# Shaping a minibinder against KaiB

The target is the circadian clock protein KaiB from Chitinophaga, possibly a single domain of it. The site spans a helical face, the edge of a β-sheet and nearby loops, including the N-terminal tail.

Target sequence: MKGVHAEDNTIGVTNDDSGSAEYSLRLFISGASANSAKAVLNLISVCDTYIKGRYALEVIDIFQDHELAQKEHITAVPSLIIKTPLSAKTLVGNMSNCQKILQELRLTT

The binder has 85 residues and meets this site with both helices and strands.

Starting binder: SPVSAAAKFLALLIEAMLKRGVHGRITLVNEGGGYNIRIKDVSNANSLDIVEEVIEEVKEEVKDEDEEVEAQFDRLLAAIRARKQ

Co-folded model of the target and the binder:
Amino acid sequence: MKGVHAEDNTIGVTNDDSGSAEYSLRLFISGASANSAKAVLNLISVCDTYIKGRYALEVIDIFQDHELAQKEHITAVPSLIIKTPLSAKTLVGNMSNCQKILQELRLTT
Amino acid sequence: SPVSAAAKFLALLIEAMLKRGVHGRITLVNEGGGYNIRIKDVSNANSLDIVEEVIEEVKEEVKDEDEEVEAQFDRLLAAIRARKQ
């Protein structure tokens, strides 16, 4: 997906700069499976509870973007990549372990 | 812990888009106390009609659960309709 793929097909609120959020999250999923839905629900619930107002989340279906998944070395889904200016961490699973997510989200505290 | 309305809305939106074969990355930005849902890389013009239908279906399914998230769906619908002009 690198190269000339522009943002001209973006639908949504203007002036969104997800690269500037304190927490940049990428959640890789495998289609419309129950595990994928659970991972989305669990992750956003935790983020809204603990880092509300401080995150950007991108949800990526590996069947639609296989090359990005390979570039990020995703070997299982669901997988979450958490990036801050200081670090990057990867979590695997349906995000049901809230304490593990919190542990990674509190990287700077 | 209760599931947030934003998480429910996003999961339903993603599920419906994938079932309809719509290609895209869905971004949820939560900065400054608001939600901003963005759909990137929608691959063709027919996808706009499908995305509009999906958003209307999801919005109605979760109507009255979270006023802020409903407002975000209204903004998405307005943006889609403007692009179809």

Nothing here is measured in a lab: structures and outcomes alike are computed. Each trial alters the best design so far, called the reference, and is compared with it.

## Trial 1: A7P, I14L and L48M

What do A7P and I14L in binder helix 1 do alongside L48M in helix 2?

Prediction: The design ranks about the same, so the reference stays. P7 keeps target I44 but loses L41, L14 adds target I29 and V40 to V59, and M48 still meets target I11. Gains and losses may cancel.

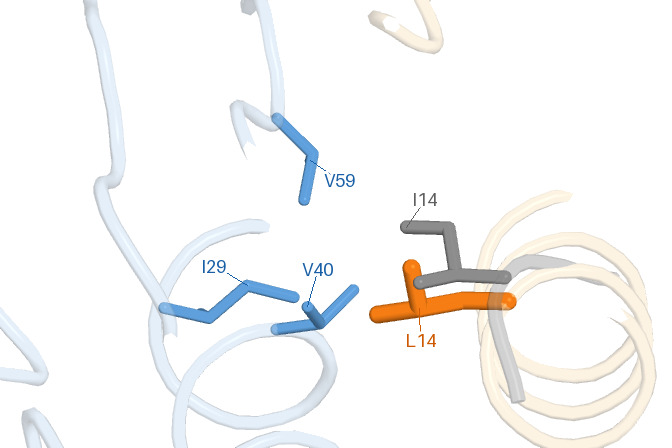
I14L, with the old side chain gray, the new one orange, and target I29, V40 and V59 blue. In every panel, a dashed line is a polar contact in that particular model; a bond that most other predictions lack is treated as absent in the text.

## Trial 2: L48A

Does shortening a helix 2 side chain with L48A matter?

Prediction: The variant comes out level and is not kept. Alanine gives up leucine's packing against target I11, suggesting that this contact contributes little.

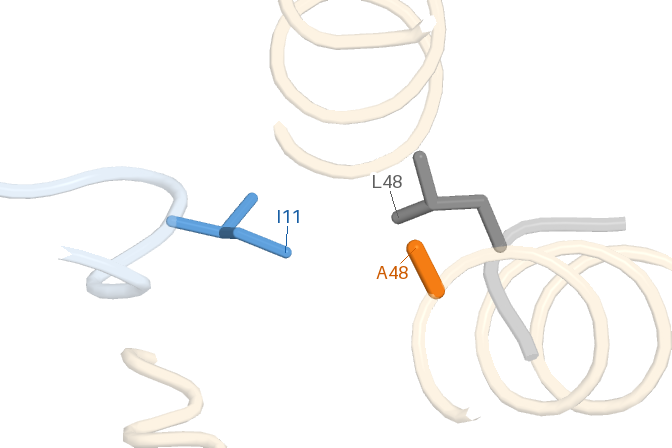
L48A beside target I11.

## Trial 3: I26V

What follows when I26V removes one carbon from binder strand 1?

Prediction: This design ranks better and becomes the reference. Either residue makes a backbone hydrogen bond with target V59. Elsewhere, binder V42 gains a backbone bond with target N9, while binder L48 leaves target I11. The local contacts do not explain the gain.

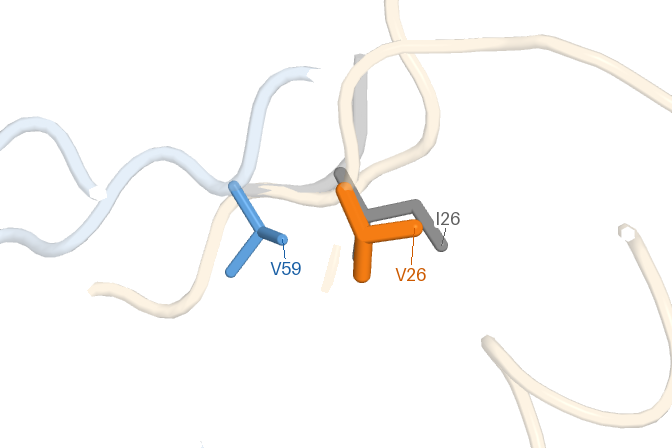
I26V beside target V59.

## Trial 4: A7V

How does helix 1 respond to the branched side chain of A7V?

Prediction: The variant is expected to be a weaker binder and is dropped. Alanine lies against target L41 and I44, whereas with valine the binder cannot be placed reliably. Branching close to the backbone may crowd this spot.

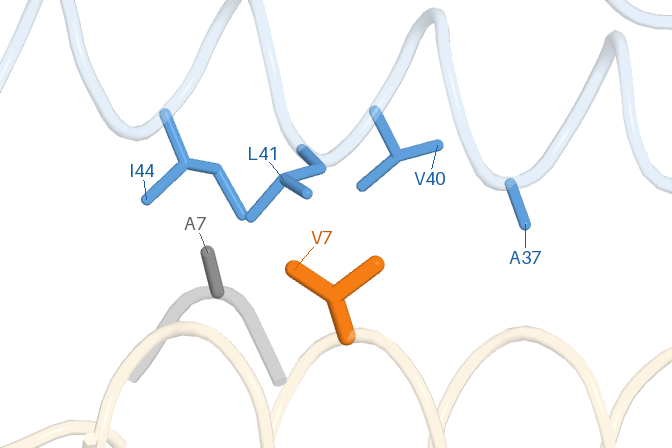
A7V with target A37, V40, L41 and I44.

## Trial 5: A11F

And one turn along that helix, what about A11F?

Prediction: It comes out ahead and is carried forward. Alanine touches target L41, while phenylalanine reaches target I29, G31, S36 and A37. The ring probably buries more surface, although neighboring contacts also rearrange.

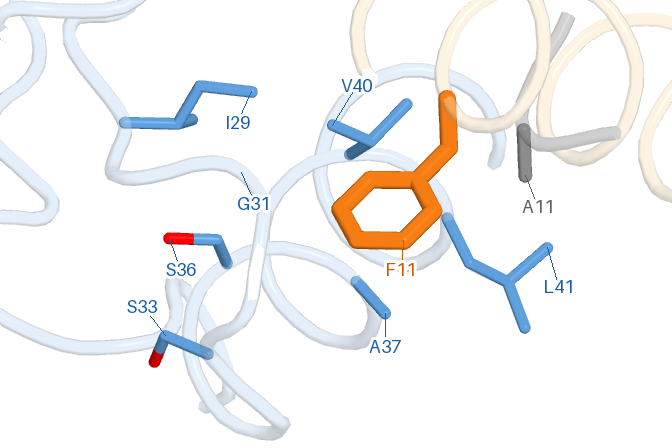
A11F among target I29, G31, S36, A37 and L41.

## Trial 6: L28K, E31R and R38F

What happens when L28K and E31R in strand 1 accompany R38F in strand 2?

Prediction: A stronger binder is expected, and all three enter the reference. K28 retains the backbone bond with target L57 and trades packing on target I44 for a salt bridge with D48 and a hydrogen bond to Y55. Binder position 31 only grazes the target, before and after. F38 lies along target T10, G12 and T14, losing arginine's contacts with V13. Charge pairing and tail packing could both help, but no substitution is isolated.

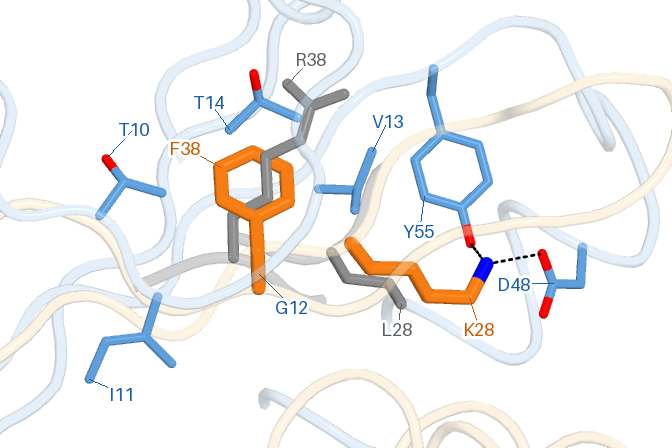
R38F and L28K with target T10, G12, T14, D48 and Y55.

## Trial 7: P2D, F11A and G24A

Where do the loop substitutions P2D and G24A lead when combined with F11A in helix 1?

Prediction: The design ranks far worse and is discarded. The binder shifts, and A11 meets target L41 in place of the ring's A32, S36, A37 and V40. Binder position 2 still lacks a lasting contact, while A24 gains a backbone bond to target Q64. Losing the ring plausibly hurts, but its share is unknown.

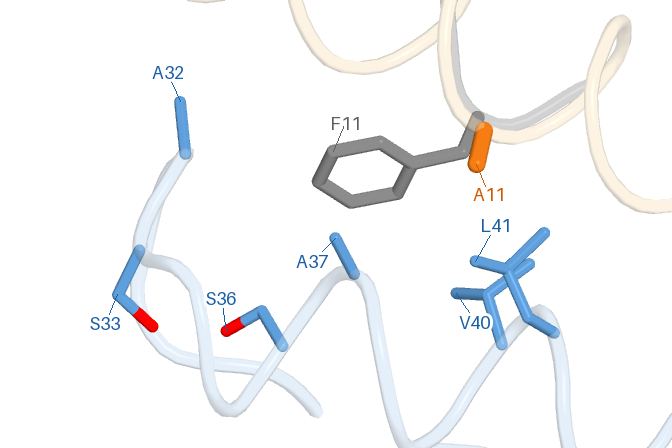
F11A with target A32, S36, A37, V40 and L41.

## Trial 8: R31N

What does removing a positive charge from strand 1 with R31N do?

Prediction: It comes out far behind, so arginine stays. R31 only brushes target N15, and asparagine only brushes target D16, S20, G53 and Y55. Binder V42 loses its backbone bond with target N9, but the faint local contacts leave so large a drop unexplained.

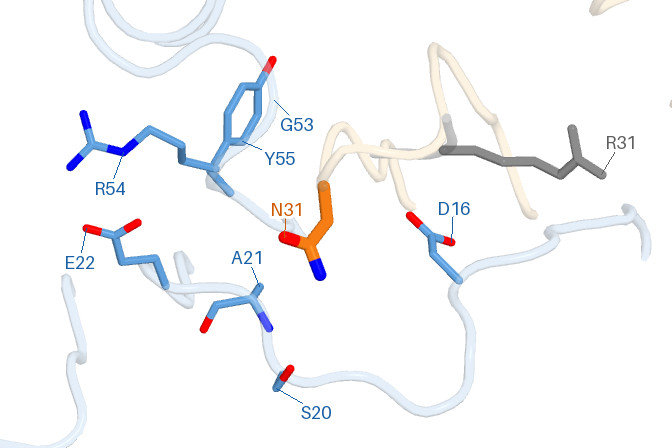
R31N near target D16, S20, G53 and Y55, with the old binder laid onto the new pose.

## Trial 9: K40R

Is one positive residue as good as another when strand 2 takes K40R?

Prediction: Arginine ranks worse, and lysine remains. Both form a salt bridge with target E58, and the variant even adds contacts elsewhere, so the cause is unclear.

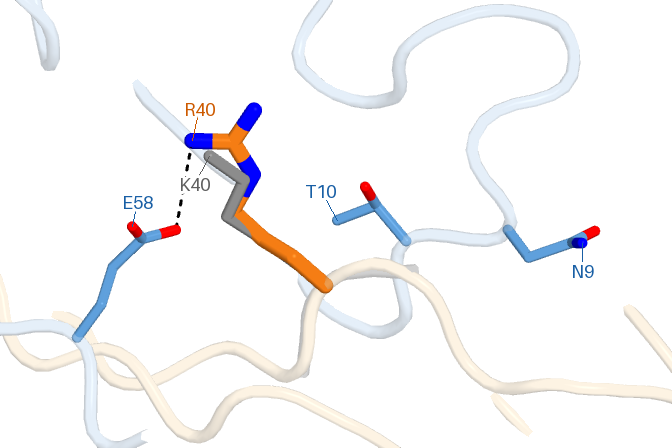
K40R with target N9, T10 and E58.

## Trial 10: N30S

How does the smaller polar side chain of N30S fare in strand 1?

Prediction: Serine comes out ahead and joins the reference. Asparagine hydrogen-bonds to the target backbone at G53 and Y55. Serine keeps the G53 bond, pairs backbone to backbone with target R54 and Y55, and rests against Y55. Binder R31 also gains a salt bridge with target D17. A shorter side chain may let the strands pair more closely.

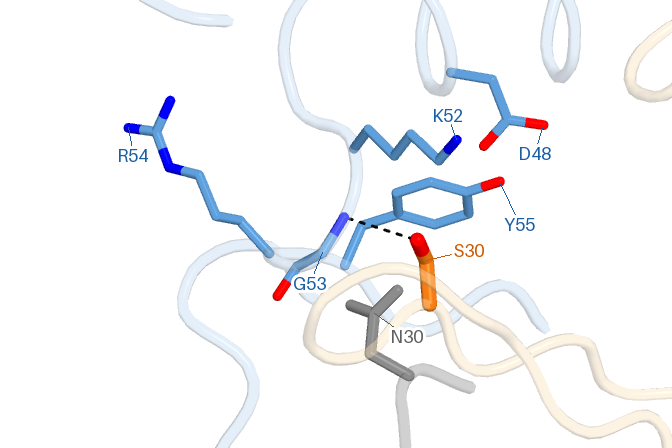
N30S beside target G53, R54 and Y55.

## Trial 11: F38L

What if F38L replaces the ring on strand 2 with a branched chain?

Prediction: The result is expected to be a stronger binder and becomes the reference. Leucine keeps target T10 and G12 and exchanges T14 for V13, which binder N36 now touches too. Its shape may suit the tail better.

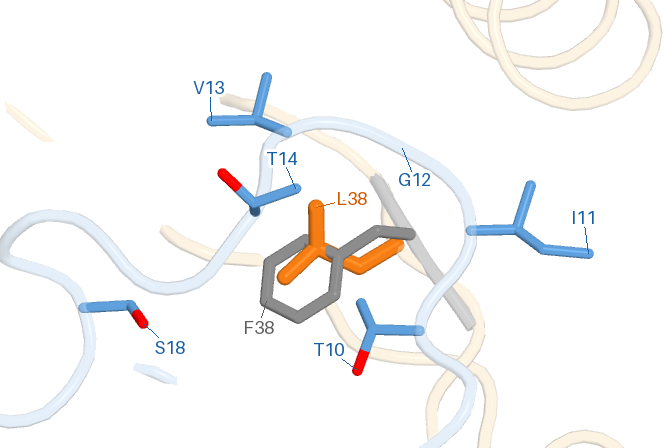
F38L along target T10, G12, V13 and T14.

## Trial 12: G24Q

What comes of adding a side chain to the loop before strand 1 with G24Q?

Prediction: The variant ranks far worse and is set aside. Glycine lightly touches target Q64, whereas glutamine hydrogen-bonds to target D48, elsewhere on the site. Binder L18, V22 and T27 lose contacts with target A32, Q64 and E58, respectively. The loop may depend on glycine's backbone freedom.

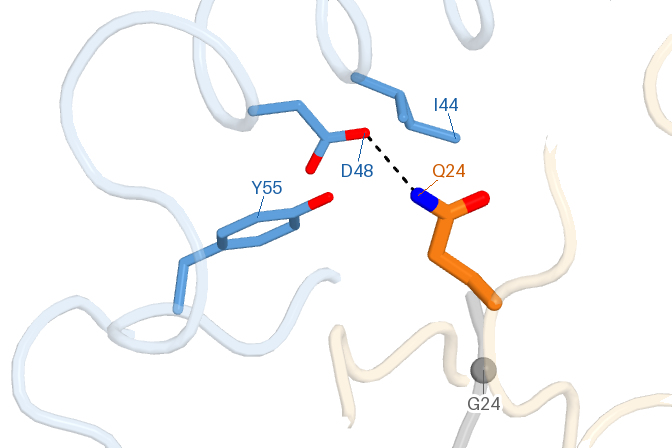
G24Q with target I44, D48 and Y55, with the old binder laid onto the new pose.

## Trial 13: I14T

Does the hydroxyl that I14T brings to helix 1 make a difference?

Prediction: The ranking hardly moves, and the reference keeps isoleucine. Threonine preserves packing against target V59 and adds I29, while binder F11 and E15 lose target A32. This position seems to tolerate some polarity.

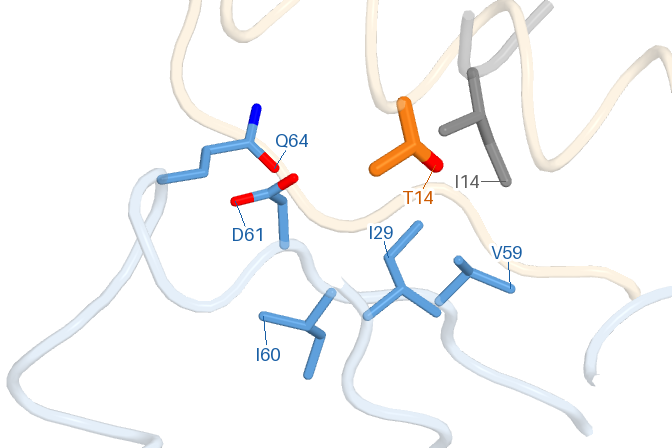
I14T near target I29 and V59.

## Trial 14: I39E

What is the effect of a negative charge in strand 2, introduced by I39E?

Prediction: A much weaker binder is expected, so I39 stays. Isoleucine pairs its backbone with target I11, and the glutamate variant has no dependable placement. Although that bond needs no particular side chain, a charge may disturb the nonpolar packing that holds the strand in position.

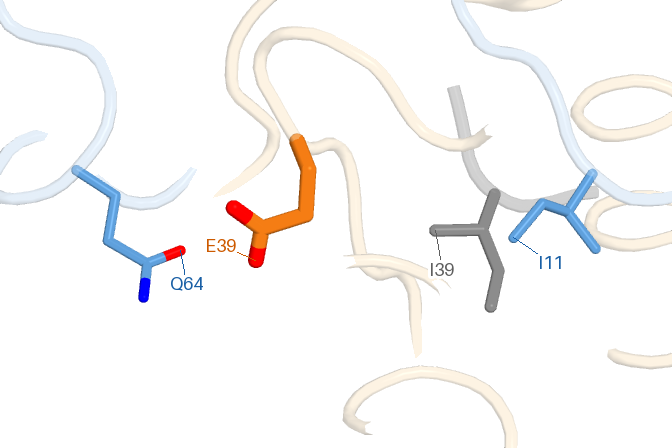
I39E with target I11 and Q64, the variant laid onto the earlier design's pose.

## Trial 15: K40E

Next door, what does reversing the charge with K40E bring?

Prediction: It comes out behind and is not adopted. In this reference, lysine only skims target N9, T10 and E58. Glutamate packs against target T10, while binder N36 loses target V13. Repulsion from target E58 is possible, but K40R also ranks worse, so charge alone cannot explain the preference for lysine.

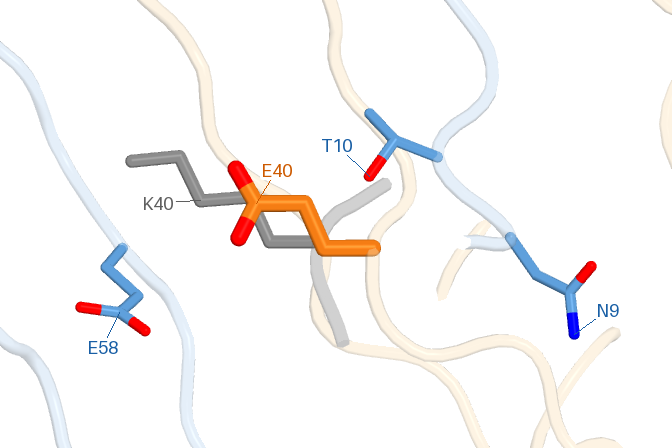
K40E with target N9, T10 and E58.

## Trial 16: N44Q

How much does one extra carbon in a binder loop, N44Q, change?

Prediction: The design ranks far worse, leaving the reference unchanged. Asparagine scarcely reaches target N9, and with glutamine no reliable complex emerges. That slight contact does not account for the result.

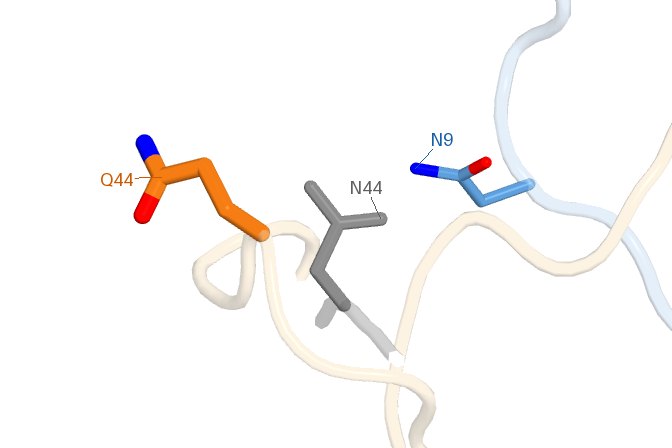
N44Q near target N9, the variant laid onto the earlier design's pose.

## Trial 17: K8L

What happens when K8L makes helix 1 more hydrophobic?

Prediction: The variant is expected to be a far weaker binder and is dropped. Lysine makes only glancing contact with target L41, and leucine leaves the binder's placement uncertain. The contacts offer no explanation, though lysine may help keep this side of the helix facing water.

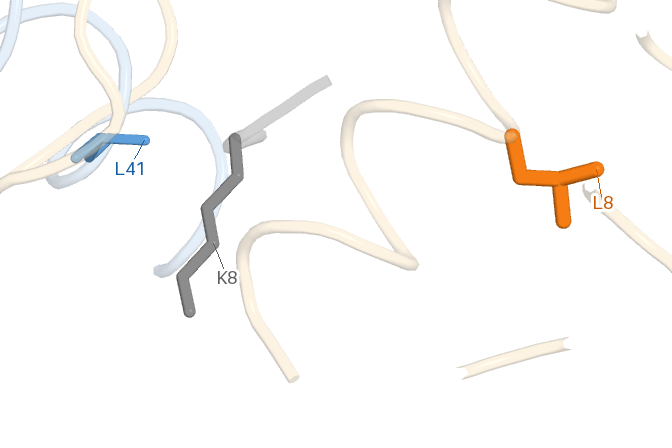
K8L near target L41, the variant laid onto the earlier design's pose.

## Trial 18: S30M, L38F and I80L

How do S30M and L38F in the strands combine with I80L in helix 3?

Prediction: Together they come out far behind, and none is kept. The binder shifts. M30 retains target Y55 but loses the bonds to G53 and R54, F38 merely brushes target T10 and T14, and L80 still meets target I11. Binder I39 also loses its backbone bond with target I11. Trials 10 and 11 cast suspicion on the strand substitutions, but their effects are not separated here.

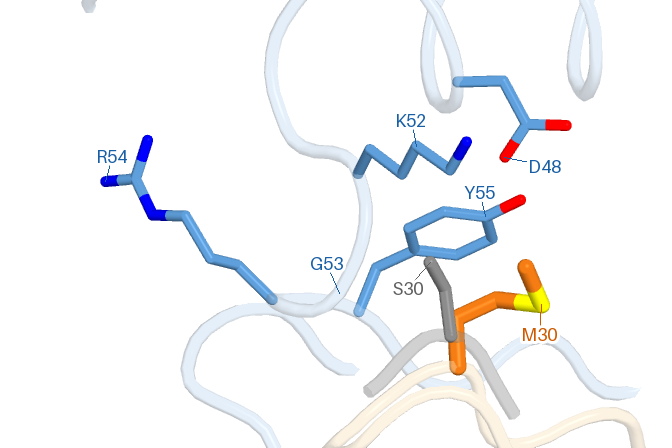
S30M beside target G53, R54 and Y55.

## The resulting design

The best design comes from trial 11 and carries A11F, I26V, L28K, N30S, E31R and R38L relative to the start. It ranks far better than the starting binder, and its interface is predicted with confidence.

Final binder: SPVSAAAKFLFLLIEAMLKRGVHGRVTKVSRGGGYNILIKDVSNANSLDIVEEVIEEVKEEVKDEDEEVEAQFDRLLAAIRARKQ

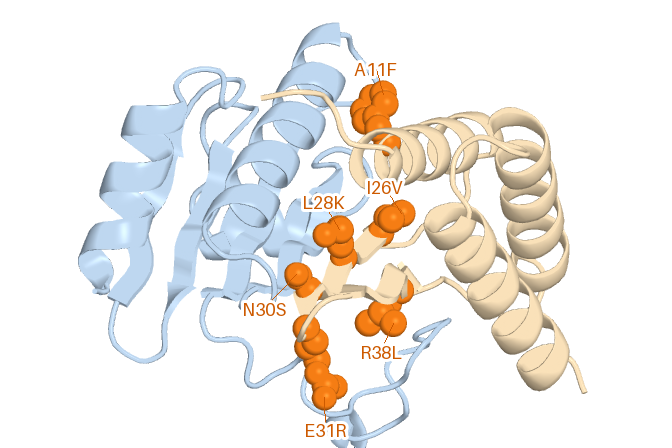
The final complex, with the target pale blue, the binder pale orange and side chains that differ from the start as orange spheres.

## What does KaiB want from a binder?

On binder helix 1, the predictions favor a small A7 against target L41 and I44, and an aromatic F11 over target A32, S36, A37 and V40. Binder position 14 is more forgiving, as is 48 in helix 2.

Along the target's sheet edge, they favor backbone pairing through binder positions 26, 28 and 30, with a compact valine at 26 and a small, polar serine at 30. Binder K28 pairs with target D48, and binder R31 with target D16 and D17, although K28 is never tested alone.

At the target's tail, they favor nonpolar side chains: binder L38 against target T10, G12 and V13, and binder I39 pairing its backbone with target I11, which binder V42, L76 and I80 surround.

The predictions argue against valine at binder position 7, glutamine at 24, asparagine at 31, glutamate at 39, and arginine or glutamate at 40. They also favor keeping binder K8 and N44, since a residue with little target contact is not necessarily free to change.